# A nanobody against 8-oxo-dGTP diphosphatase, step by step

A tryptophan sits in a loop of 8-oxo-dGTP diphosphatase from Eubacteriales, offering a broad aromatic face to anything that docks there. Around it lies the site addressed by a 117-residue nanobody. Nothing here was tested for binding: every structure and outcome comes from a predictive model.

Target sequence: MIEYWDIYDESKNKTGQLHQRGLELEDGQYHLVVAIWIRNKNNEILLTKRNPRKLWGDYWECTGGAVIAGEDSIIGAKREVFEEIGIEIIQESLKFLGTTMHKTWFTDTYLLEEDILLSNLKLQSEEVIDVKWVNFDEFNSMCMKDLIVPVVLEQFKHFRNEIFQK

Starting nanobody: QVQLQESGGGLVQPGGSLRLSCAASGSTSEIELSGWYRQAPGKQRELVAAIRITGRITYADSVKGRFTISRDNAKNTVYLQMNSLKPEDTAVYYCTAAGMTPLYLYWGQGTQVTVSS

Positions are numbered sequentially along each chain, without an antibody numbering scheme. That tryptophan is the target's W56, which the starting binder approaches with all three CDR loops. Substitutions are always in the binder, and each step is compared with the baseline, the best design up to that point.

## Step 1: L33V, P102Q and Y106F

Q: What do L33V in CDR1 and P102Q and Y106F in CDR3 do?

A: The set is predicted to be neutral, so the baseline stays. The smaller valine still meets target L55 and W56. The glutamine keeps proline's contacts with target R50 and W56 and adds a hydrogen bond to target E61. Meanwhile, the binder's position 106 lets go of target E24, and its A98 leaves target L55. Gains and losses may cancel.

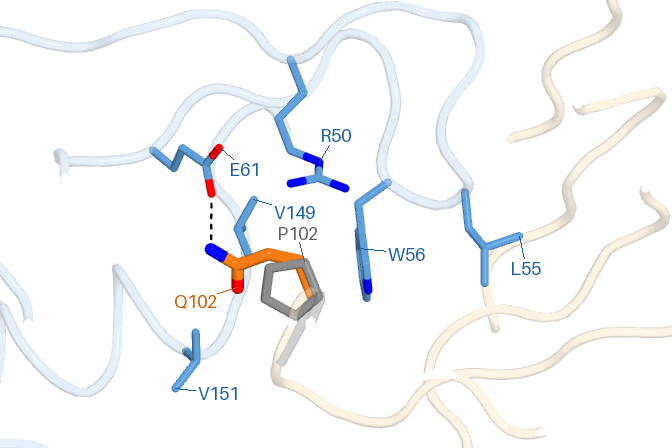
P102Q near target R50, W56 and E61, with the old side chain gray, the new one orange and target residues blue. Only one of the repeated predictions is pictured each time, with dashes for its possible hydrogen bonds; the text goes by what most predictions agree on, which may be fewer bonds.

## Step 2: S27G and R56A

Q: How does the binder fare with S27G in CDR1 and R56A in CDR2?

A: The predicted effect is strongly negative, and the model cannot place the binder reliably. Binder S27 only grazes target K103, whereas binder R56 lies against target Y59 and hydrogen-bonds to it and to the backbone of target D146. Alanine can supply neither bond, making it the likelier cause, though the pair is not separated.

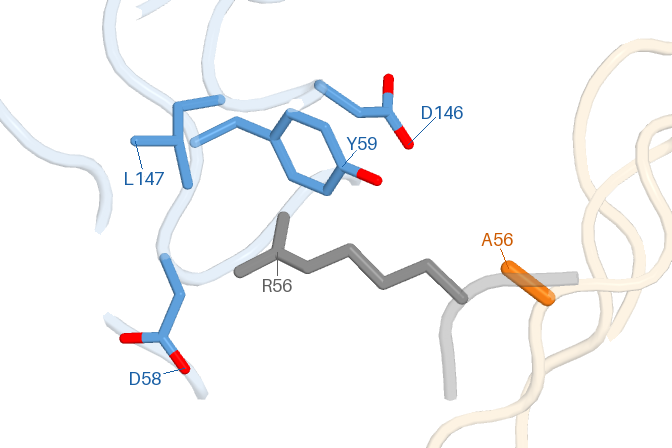
R56A beside target Y59 and D146.

## Step 3: L103I and Y106K

Q: What comes of L103I and Y106K, both in CDR3?

A: The pair is predicted to be neutral and is not kept. Leucine touches target V33, and isoleucine extends that contact to target W5 and H31. Lysine stays against target E24, as tyrosine does, and adds a salt bridge. Binder R56 also settles against target D146. These extra contacts bring no evident advantage.

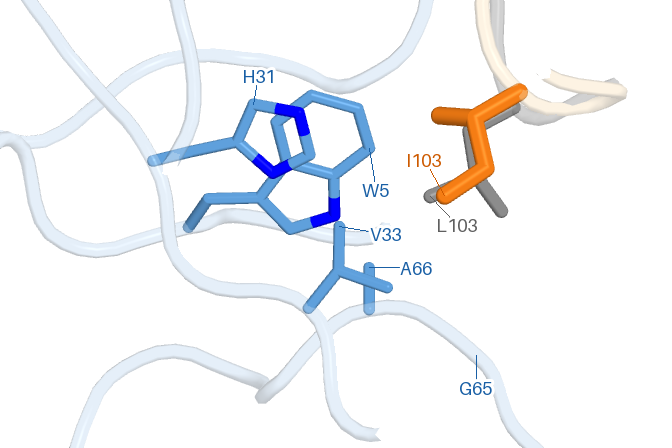
L103I among target W5, H31 and V33.

## Step 4: R56P

Q: What does R56P do alone in CDR2?

A: It is predicted to weaken binding greatly, leaving no dependable model of the complex. Proline lacks arginine's reach and its hydrogen-bond donors for target Y59 and D146. It may also strain the loop, but lost side-chain bonds would account for the alanine result as well.

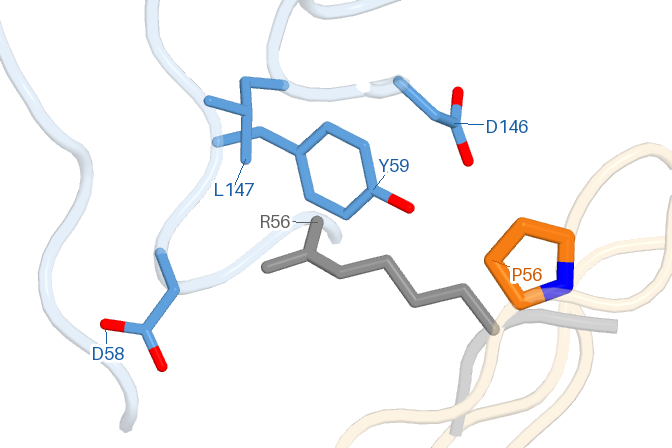
R56P next to target Y59 and D146.

## Step 5: E30N, R56W and L105I

Q: How do E30N, R56W and L105I, one in each CDR, perform?

A: They are expected to hurt badly, and the binder's position becomes uncertain. Asparagine gives up the charge behind binder E30's salt bridge to target K103, while isoleucine reshapes the side chain facing target L55. Tryptophan is large but lacks arginine's charge and flexible reach toward target Y59 and D146. Bulk seems insufficient there, though the other substitutions may contribute.

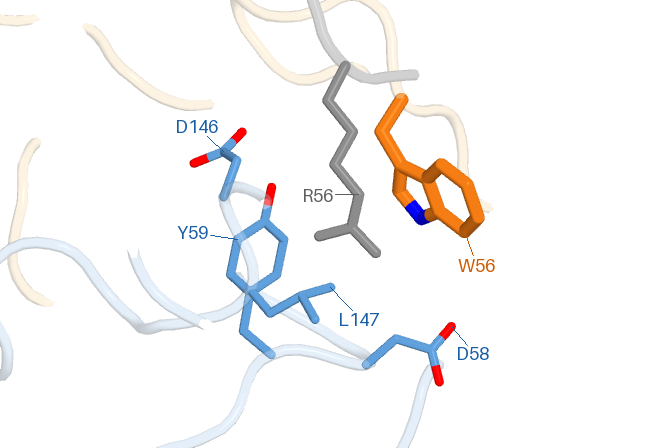
R56W alongside target Y59 and D146.

## Step 6: L105F

Q: What is the effect of L105F in CDR3?

A: It is predicted to be neutral, and leucine stays. Both hydrophobic side chains rest on target L55. Binder Y37 gains a hydrogen bond to the backbone of target K54 and binder T101 reaches target V151, while binder A98 loses target L55. The ring appears to fit without adding much.

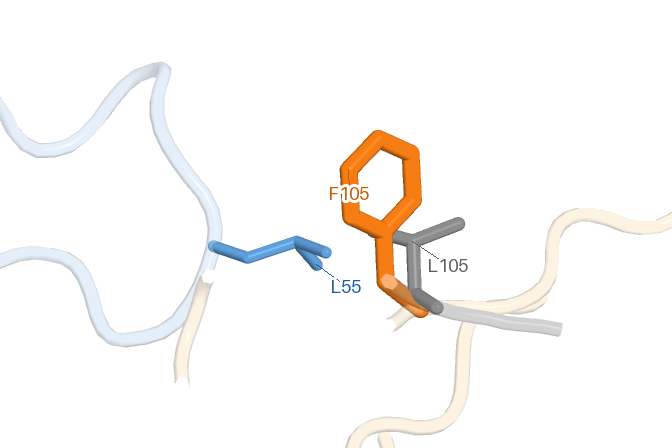
L105F beside target L55.

## Step 7: T101S

Q: Does T101S in CDR3 change the prediction?

A: The predicted effect is negligible, so the baseline stands. Serine meets target W105 as threonine does, suggesting that the methyl group is dispensable in this setting. Binder R56 gains contact with target D146, and binder Y106 hydrogen-bonds to target E24.

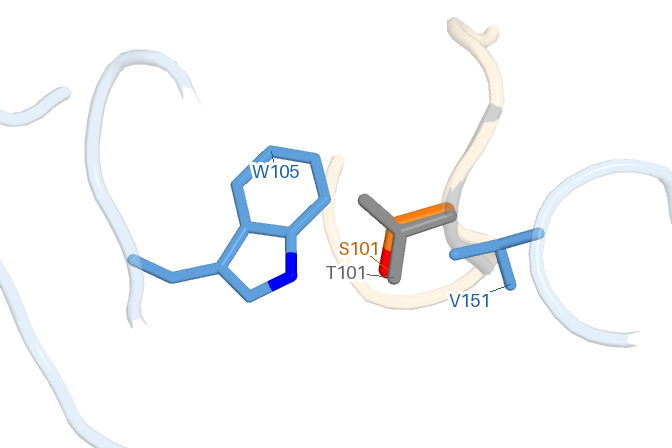
T101S near target W105 and V151.

## Step 8: A98G and M100I

Q: What happens with A98G and M100I in CDR3?

A: The design is superior by the score and becomes the baseline. Glycine gives up alanine's contact with target L55. Isoleucine keeps methionine's contacts with target P150 and V151, including the backbone-to-backbone hydrogen bond with V151, and trades target E154 for target W105. A stiffer, branched side chain may suit this hydrophobic patch, or glycine may let the loop settle.

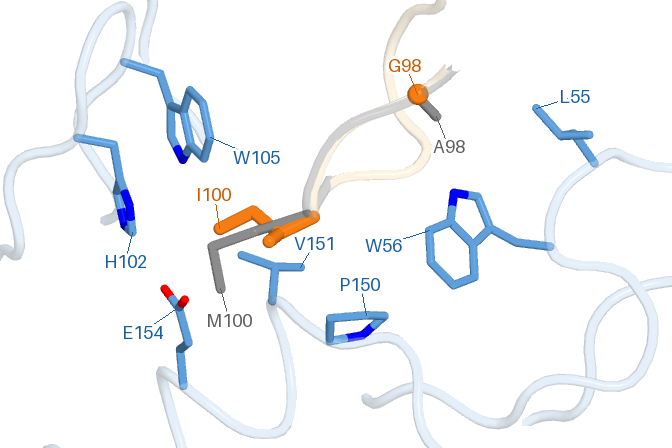
M100I and A98G among target L55, W56, W105, P150 and V151.

## Step 9: E32Y, G99V and L105S

Q: Where do E32Y in CDR1 and G99V and L105S in CDR3 lead?

A: Together they are predicted to strengthen binding, and all are carried forward. Glutamate touches target W56, while tyrosine spans both W56 and target P150, plausibly a better match for these rings. Binder G99 only brushes target W56 in the baseline, and valine restores a backbone hydrogen bond seen at the start. Serine keeps leucine's contact with target L55.

Elsewhere, binder R52 engages target D146 more fully and binder T101 reaches target V151, although binder P102 leaves target W56. No single substitution can take the credit.

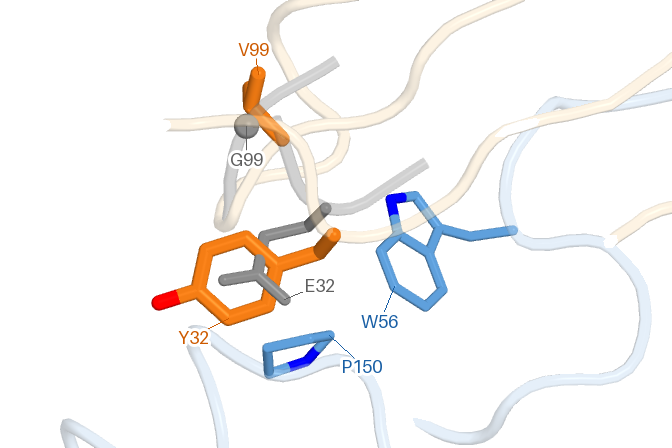
E32Y and G99V near target W56 and P150.

## Step 10: I53N

Q: What does I53N in CDR2 bring?

A: The predicted effect is positive, and the asparagine joins the baseline. Neither side chain touches the target consistently, and binder R52 even loses a hydrogen bond to the backbone of target D146. The contacts do not explain this gain.

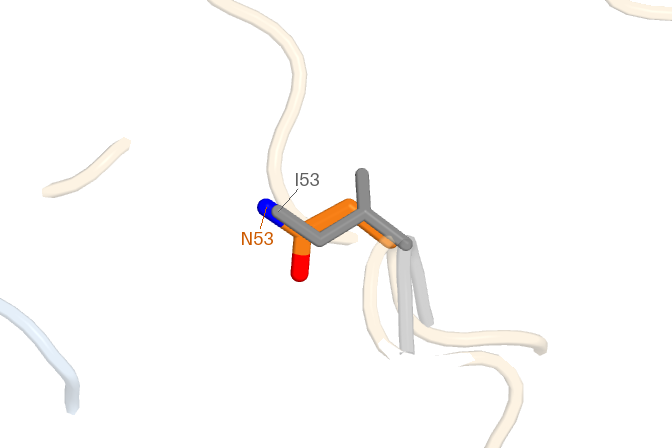
I53N, with no target residue close enough to draw.

## Step 11: G98A, T101S and Y104P

Q: How does CDR3 respond to G98A, T101S and Y104P?

A: The combination is predicted to be highly deleterious, with no trustworthy placement of the binder. Alanine replaces a glycine that skims target L55 and W56, and serine trims a threonine touching target W105 and V151. Both were tolerated in earlier designs, so suspicion falls on proline. It removes a tyrosine that rests against target W5 and W105 and hydrogen-bonds to target H31 and T104.

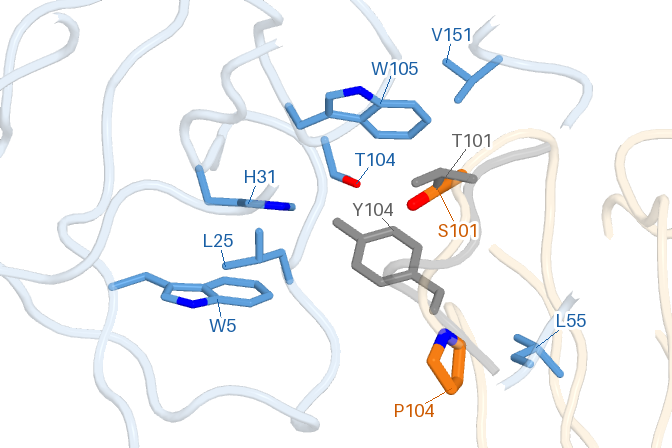
Y104P and T101S near target W5, H31, T104, W105 and V151.

## Step 12: R56P and S105T

Q: What do R56P in CDR2 and S105T in CDR3 do to this baseline?

A: The design is far inferior by the score, and its docking is unresolved. Threonine adds just a methyl group beside target L55. Proline again removes the hydrogen bonds to target Y59 and D146, and step 4 suggests that it could account for the drop alone.

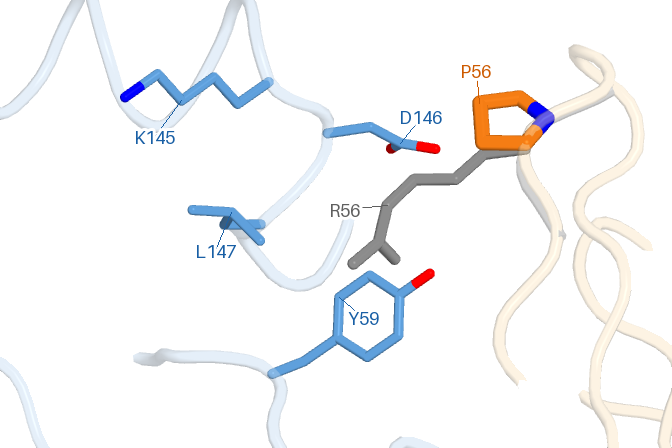
R56P near target Y59 and D146, with the variant laid onto the earlier design's pose.

## Step 13: Y32K and T54I

Q: What follows from Y32K in CDR1 and T54I in CDR2?

A: The pair is expected to help and forms the new baseline. Lysine keeps tyrosine's contact with target W56 but loses target P150. Isoleucine replaces threonine's hydrogen bond to target D146 with a simple contact.

Binder R56 now forms a salt bridge with that aspartate, binder R52 hydrogen-bonds to target Y59 instead of lying against it, and binder L103 reaches target A66. Removing the threonine hydroxyl may free the carboxylate for arginine, but neither substitution is tested alone.

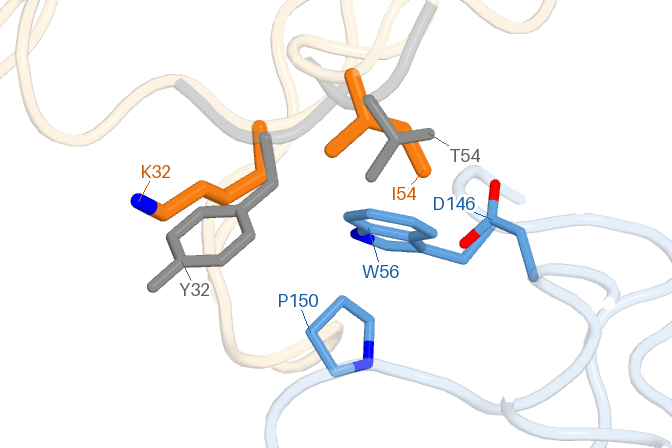
Y32K and T54I near target W56, D146 and P150.

## Step 14: Y104D

Q: How does Y104D in CDR3 compare?

A: It is predicted to weaken binding and is dropped. Tyrosine fits against target W5, H31 and W105 and hydrogen-bonds to target H31 and T104. Aspartate makes only glancing contact with target L55 and W105, and is probably too short and too polar for this aromatic pocket.

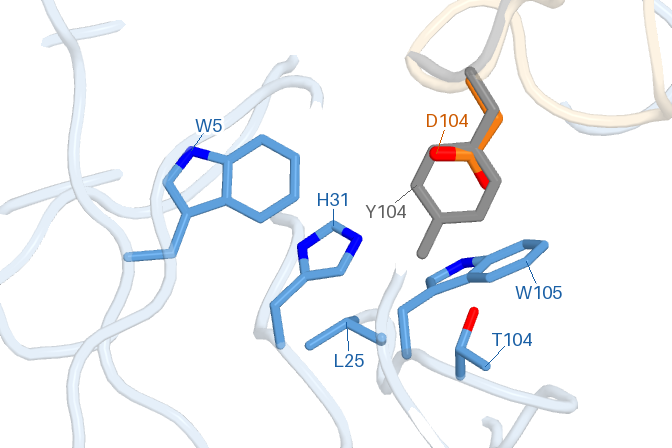
Y104D among target W5, H31, T104 and W105.

## Step 15: S27R and L33P

Q: What is the result of S27R and L33P in CDR1?

A: The predicted effect is sharply negative, and the model settles on no convincing complex. Binder S27 has no lasting target contact, whereas binder L33 sits against target L55 and W56. Since valine kept those contacts in step 1, proline's backbone restriction is a plausible cause, though the arginine cannot be excluded.

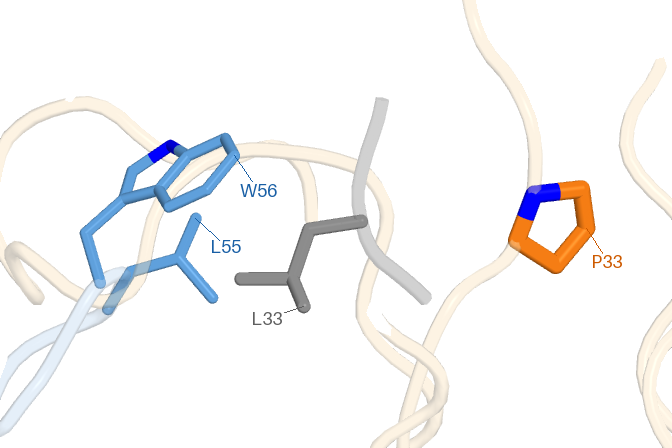
L33P by target L55 and W56, with the variant laid onto the earlier design's pose.

## Step 16: T101A and Y104F

Q: What about T101A and Y104F in CDR3?

A: They are expected to hurt severely, leaving the binding geometry in doubt. Alanine shortens the side chain facing target W105 and V151. Phenylalanine keeps the ring but lacks the hydroxyl for hydrogen bonding to target H31 and T104. Each substitution removes a hydroxyl, and either could matter. Because Y104D alone costs less, position 104 may not be the whole explanation.

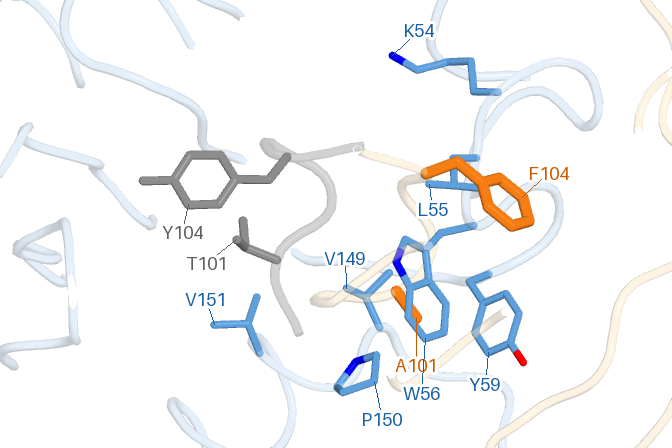
Y104F and T101A, with the variant laid onto the earlier design's pose and target L55, W56, P150 and V151 drawn.

## Step 17: R52S

Q: What does R52S do in CDR2?

A: It is predicted to be deleterious, so arginine stays. Arginine lies against target W56, hydrogen-bonds to target Y59 and forms a salt bridge with target D146. Serine manages only a hydrogen bond to D146, and binder R56 loses its own salt bridge there. The two arginines appear to work together.

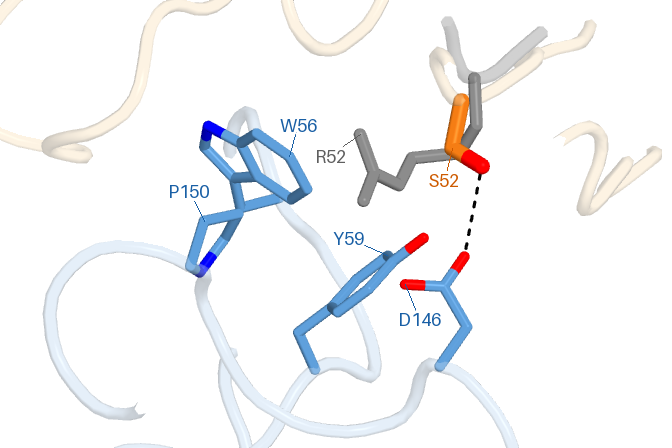
R52S among target W56, Y59 and D146.

## The final design

The best design is the one from step 13, which carries E32K, I53N, T54I, A98G, G99V, M100I and L105S. It is far superior to the start by the score, and its interface is predicted with confidence.

Final nanobody: QVQLQESGGGLVQPGGSLRLSCAASGSTSEIKLSGWYRQAPGKQRELVAAIRNIGRITYADSVKGRFTISRDNAKNTVYLQMNSLKPEDTAVYYCTAGVITPLYSYWGQGTQVTVSS

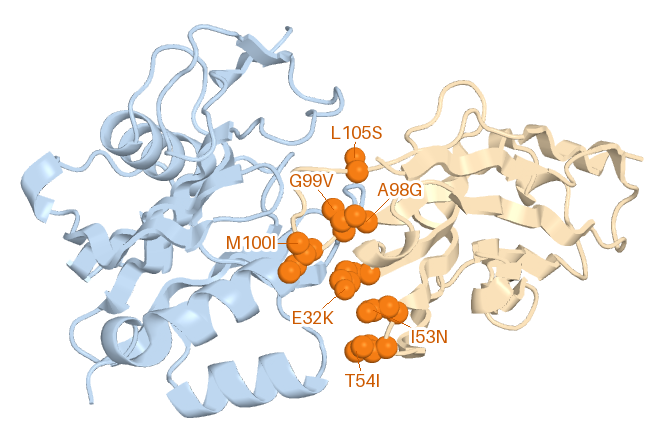
The final complex, with the target pale blue, the binder pale orange and side chains that differ from the start as orange spheres.

## What this target wants from a binder

The predictions favor long, positively charged side chains at binder positions 52 and 56, where arginines share target Y59 and D146. In CDR3 they favor tyrosine at 104, offering a ring and a hydroxyl to the pocket of target W5, H31, T104 and W105.

The favored design also places a branched hydrophobic residue at 100 and a small hydroxyl-bearing one at 101, against target W105 and V151. Its K32, L33 and V99 backbone meet target W56. Support for these choices comes mostly from combined substitutions. Binder positions 103, 105 and 106 look more permissive.

The predictions argue against replacing either arginine or Y104, and every design that introduces a proline, at 33, 56 or 104, fares much worse. Extra contacts alone, such as a salt bridge to target E24, bring no predicted gain.